Tuning an antibody against OsmC

The target is the bacterial osmotically inducible protein OsmC: MSTEIEVSFPGNLKVEAKIGEFIIPTDQPEKSGGDGSAPTPFNLFAASIVTCAGFFAIKFCRTRDIATDGMKLKMNYDWDKETKRYAKMTMQLTLPDNFPAKYQTPLLRALDQCLVMEHIHNPPEFETSIVSS

The starting antibody Fv, with heavy (HC) and light (LC) chains each numbered sequentially: VH: DVQLQESGPSLVKPSQTLSLTCSVTGDTIGLFRWSWIRKFPGNRLEYMGYVNIHLMTNYNPSLKSRISITRDTSKNQYYLDLNSVTTEDTATYYCANLVDDYWGQGTLVTVSA VL: DIVLTQSPATLSVTPGNSVSLSCRASQSNKYFLHWYQQKSHESPRLLIKANSELESGIPSRFSGSGSGTDFTLSINSVETEDFGMYFCQQEYYTTVTFGGGTKLEIK

All structures and effects here are computed, not measured, with each outcome reflecting how a predicted interface is rated.

Round 1 swaps HC H54->F, and the result is a better predicted binder. The histidine, in CDR-H2, rests against the target's L115. Phenylalanine keeps that contact and also reaches the target's F56. Both partners are hydrophobic, so a larger, nonpolar ring probably suits them better. This design becomes the template, the running best on which the next swap is made.

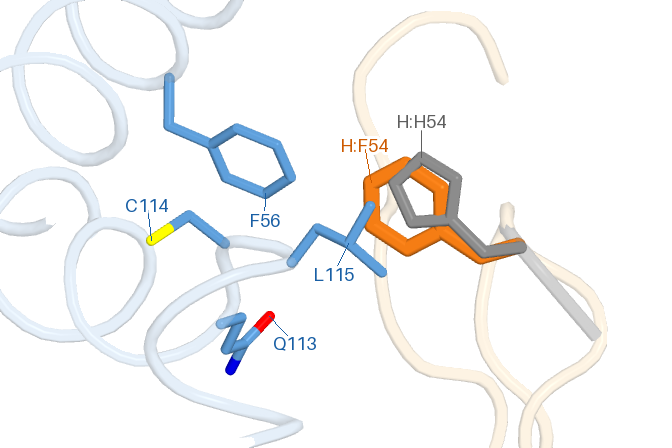
HC H54->F near the target's F56 and L115, with the old side chain in gray, the new one in orange and target residues in blue. Only one of the repeated predictions is pictured each time, with dashes for its possible hydrogen bonds; the text follows the consensus of the predictions, so the two can differ.

Round 2 tries HC I53->P next door, for a predicted loss. Isoleucine only grazes the target's F56 and K59, and proline makes no lasting contact. The wider effect is on CDR-H1: HC L31 and F32 find new contacts, but HC I29 leaves the target's T63 and HC G30 loses its backbone hydrogen bond to the target's R64. Proline's rigid backbone may be unsettling the neighboring loop. The template keeps isoleucine.

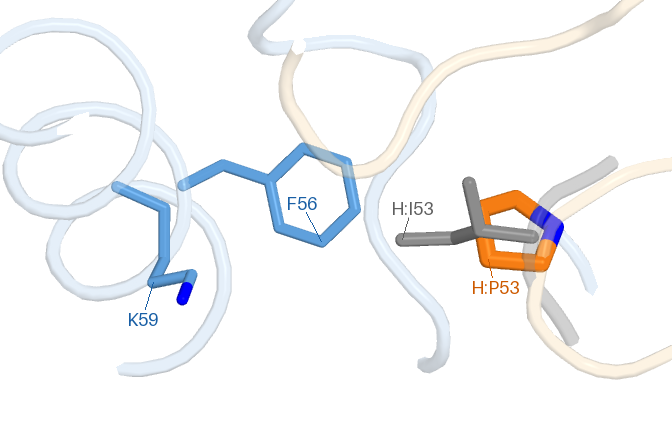
HC I53->P beside the target's F56 and K59.

Round 3, LC T94->I, brings a predicted gain. This CDR-L3 position lies against the target's H121 both before and after, so the contacts offer no clear explanation. Trading a hydroxyl for more hydrocarbon may simply give a better surface against the ring. The swap is carried forward.

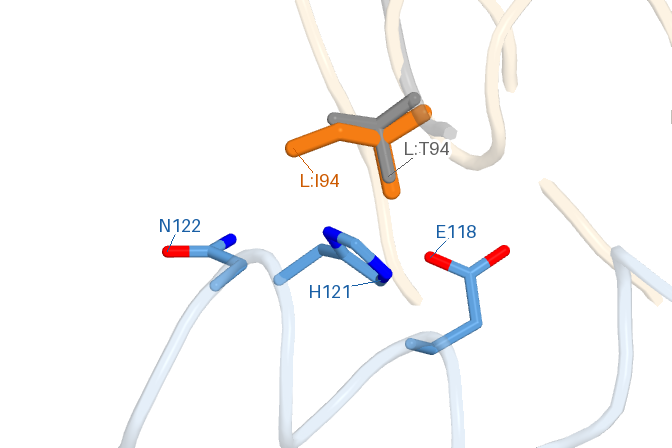
LC T94->I with the target's E118, H121 and N122.

In round 4, HC G30->R makes a better predicted binder. Glycine in CDR-H1 offers only a backbone hydrogen bond to the target's R64. Arginine preserves it, lays its side chain along R64 and adds a hydrogen bond to the target's Y103. This puts like charges close together, but the added contacts apparently outweigh the repulsion. HC R30 joins the template.

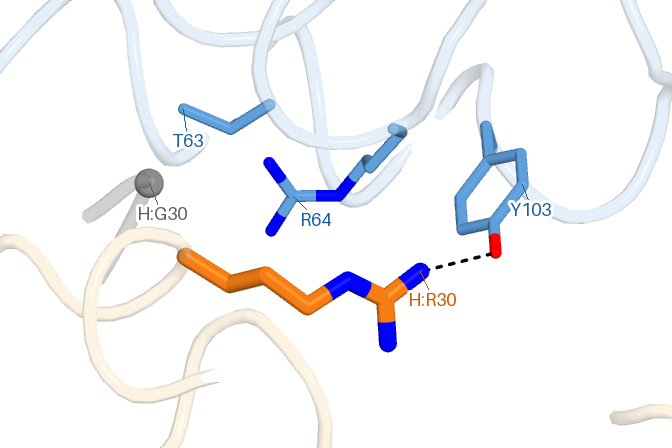
HC G30->R with the target's T63, R64 and Y103.

Round 5 tests HC V99->I and leaves predicted binding about level. Valine in CDR-H3 touches the target's P106 and R109, and isoleucine extends that to A110 and Q113. Meanwhile HC L98 loses its backbone hydrogen bond to the target's R109, which may offset the extra packing. Valine stays.

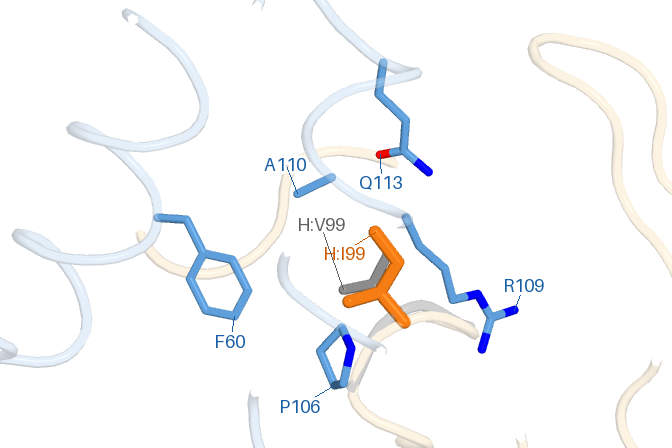
HC V99->I among the target's F60, P106, R109, A110 and Q113.

With LC S56->F in round 6, the prediction is essentially unchanged. Neither side chain makes a consistent contact from this CDR-L2 position, so the added ring seems to have nothing to work with. The template keeps serine.

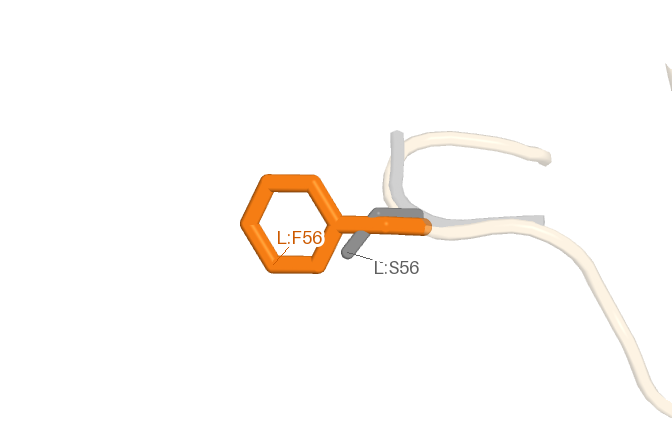
LC S56->F, with no target residue near enough to draw.

Round 7, HC R33->Q, gives a much poorer predicted binder. The CDR-H1 arginine lies against the target's Q113 and forms a salt bridge with its E118. Glutamine still reaches Q113 but has no charge to pair with E118. The hydrogen bond from HC N52 to E118 goes too, as does the contact between LC A50 and the target's T105. The salt bridge looks like an anchor for its surroundings, and arginine stays.

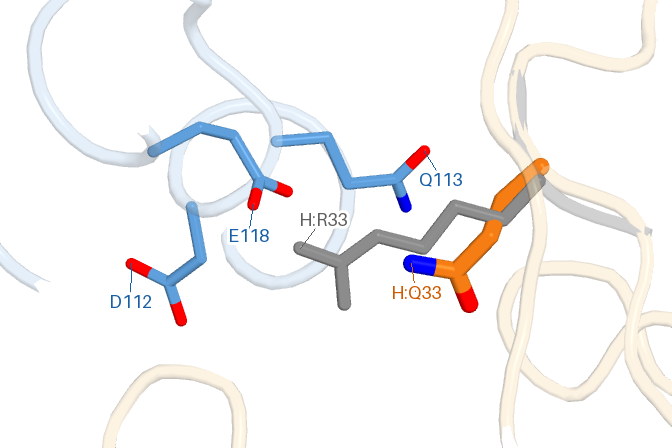
HC R33->Q near the target's D112, Q113 and E118.

Round 8 puts LC K49->Y into the framework beside CDR-L2, at a large predicted loss. Lysine touches the target's T105 and donates a hydrogen bond to the backbone of its K102. Tyrosine keeps only the T105 contact. Elsewhere, LC A50, LC F32 and HC I53 lose their contacts with the target's T105, L108 and K59, respectively. A stiff, bulky ring may disturb a fit that a slender, flexible lysine allows. The swap is dropped.

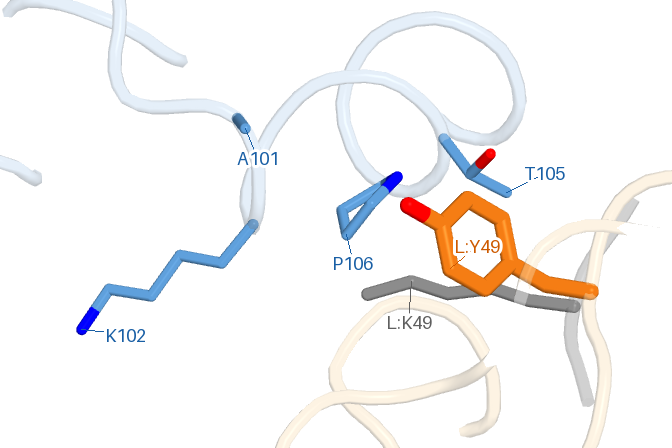
LC K49->Y with the target's A101, K102, T105 and P106.

In round 9, HC R33->D produces a far poorer predicted binder. The complex no longer settles into a reliable arrangement, so no new contacts can be read. Aspartate removes the salt bridge partner of the target's E118 and would put a negative charge near it. Together with the glutamine result, this suggests that the position needs a positive charge. The template is unchanged.

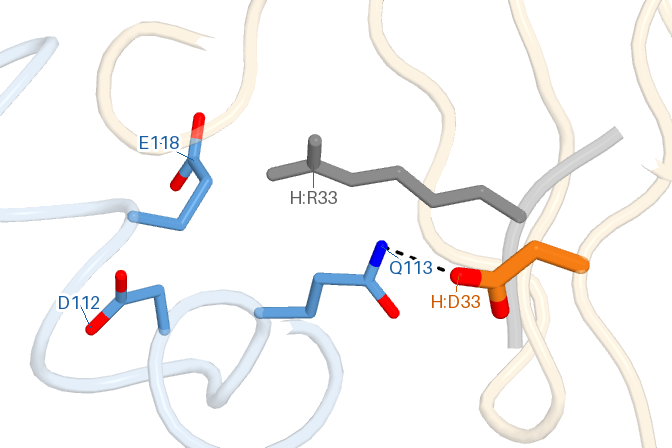
HC R33->D by the target's D112, Q113 and E118.

Round 10 reverses another charge with HC R30->E, and the predicted loss is large. Glutamate might seem a natural partner for the target's R64, yet it makes no stable contact. The links to R64 and to the target's Y103 vanish, while HC I29 and I53 slip off the target's T63 and K59. Arginine beats both glycine and glutamate here, so reach and hydrogen bonding probably count for more than simple charge matching. It remains in place.

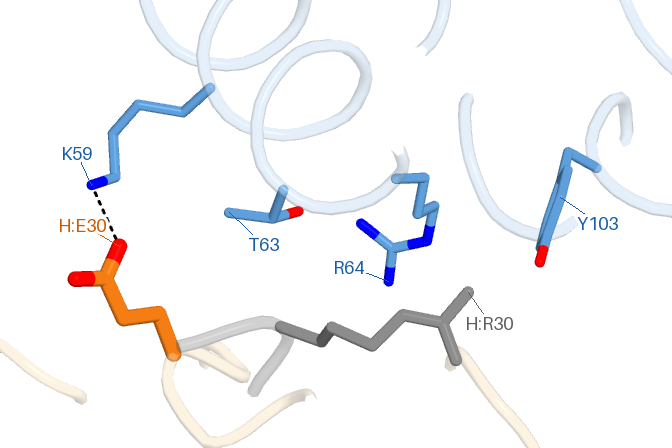
HC R30->E with the target's K59, T63, R64 and Y103.

Round 11, HC N52->S, is about neutral for predicted binding. Asparagine in CDR-H2 hydrogen bonds to the target's E118, which the shorter serine only brushes, while LC I94 gains contact with E118. That hydrogen bond appears dispensable, and so is unlikely to explain the damage in round 7 by itself. With nothing gained, asparagine stays.

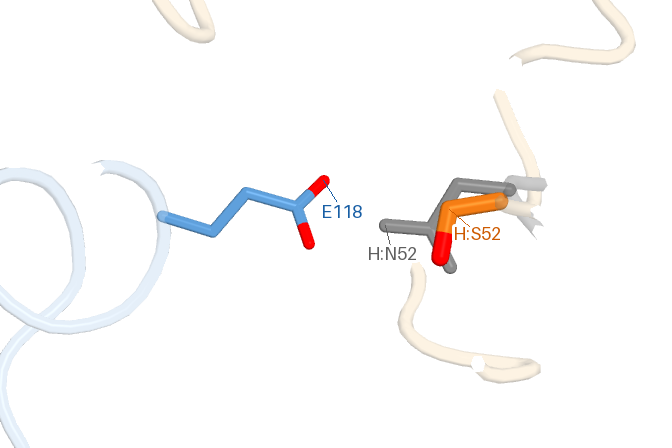
HC N52->S next to the target's E118.

Round 12 makes the swap LC E91->L and ends in a steep predicted loss. The CDR-L3 glutamate forms a salt bridge with the target's R109, and with leucine there is no trustworthy model of the complex. Leucine can neither balance arginine's charge nor accept its hydrogen bonds, which likely leaves a central target residue poorly accommodated. Glutamate is retained.

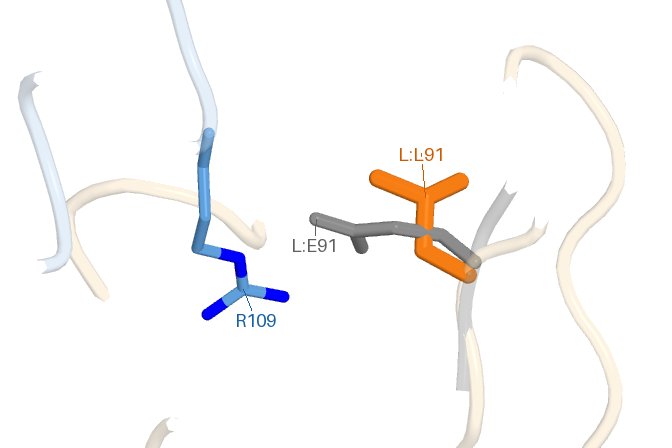
LC E91->L and the target's R109, with the variant overlaid on the template's pose.

Round 13 introduces LC Y31->K, yielding a better predicted binder. Tyrosine in CDR-L1 has no regular partner on the target, whereas lysine forms a salt bridge with the target's D112. LC I94 also picks up contact with the target's E118. The likely benefit is that an idle position now meets an opposite charge. This becomes the template.

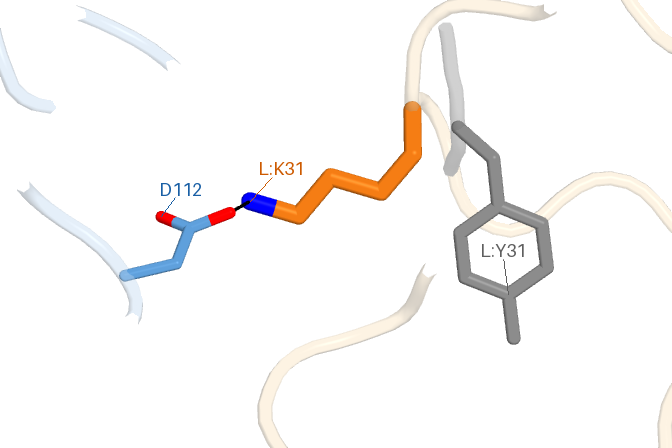
LC Y31->K with the target's D112.

Round 14 retries HC V99->I on the updated template, and predicted binding holds steady. Isoleucine again adds the target's A110 and Q113 to valine's contacts with P106 and R109. This time the hydrogen bond to R109 that disappears comes from LC Q89. In both attempts, extra bulk seems to be paid for in the bonding around R109, and valine stays.

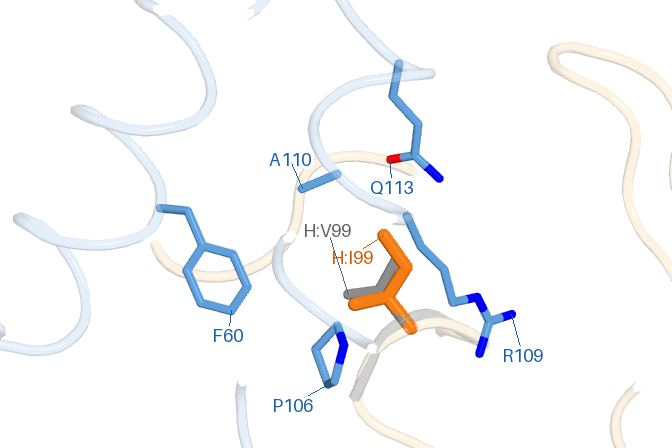
HC V99->I on the updated template, amid the target's F60, P106, R109, A110 and Q113.

Round 15, LC E53->D, makes no real predicted difference. Either acid in CDR-L2 hydrogen bonds to the target's T105. With aspartate, LC F32 and K49 gain contacts with the target's R109 and P106, and LC E91 sits near the like-charged target D112. LC Q89 loses its hydrogen bond to R109, and LC K49 its bond to the target's K102 backbone. That last loss is tolerated here, hinting that round 8 involved more than a broken hydrogen bond. Glutamate stays.

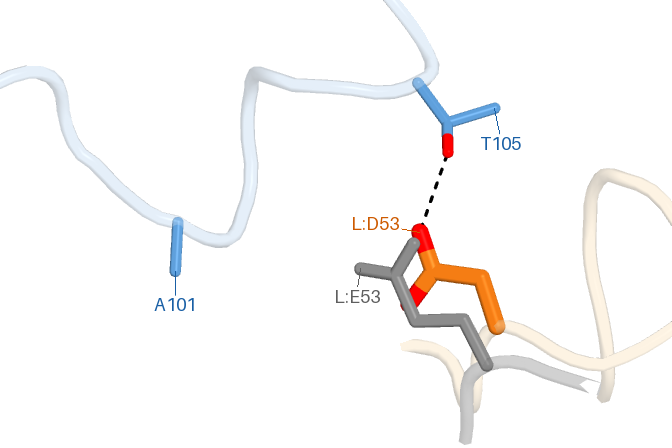
LC E53->D near the target's A101 and T105.

The best design overall is the template from round 13, carrying HC G30->R/H54->F and LC Y31->K/T94->I. It is a far better predicted binder than the start, with a confidently modelled interface.

Its sequence is: VH: DVQLQESGPSLVKPSQTLSLTCSVTGDTIRLFRWSWIRKFPGNRLEYMGYVNIFLMTNYNPSLKSRISITRDTSKNQYYLDLNSVTTEDTATYYCANLVDDYWGQGTLVTVSA VL: DIVLTQSPATLSVTPGNSVSLSCRASQSNKKFLHWYQQKSHESPRLLIKANSELESGIPSRFSGSGSGTDFTLSINSVETEDFGMYFCQQEYYITVTFGGGTKLEIK

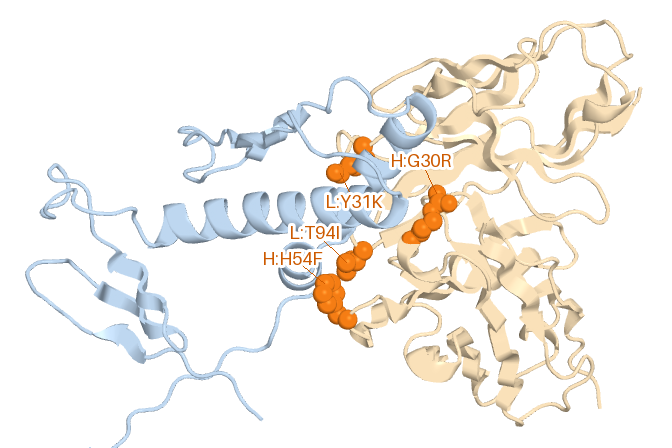
The final complex, with OsmC in pale blue, the antibody in pale orange and the side chains changed from the start as orange spheres.

On this mostly helical face of OsmC, the predictions favor a binder built around salt bridges. Arginine at HC 33 meets the target's E118, glutamate at LC 91 meets its R109, and lysine at LC 31 adds a link to its D112. HC D100 also pairs with the target's R64, though no round tests it. Around these, the models prefer phenylalanine at HC 54 against the target's F56 and L115, isoleucine at LC 94 against its H121, arginine at HC 30 reaching its R64 and Y103, and lysine at LC 49 beside its K102 and T105.

The predictions argue against removing the charge at HC 33 or LC 91, and against glutamate at HC 30, tyrosine at LC 49 or proline at HC 53. Conservative swaps at HC 52, HC 99 and LC 53 are tolerated without predicted benefit, as is a ring at LC 56, away from the target. Extra contacts appear to pay best when they leave the hydrogen bonds around the target's R109 and R64 intact.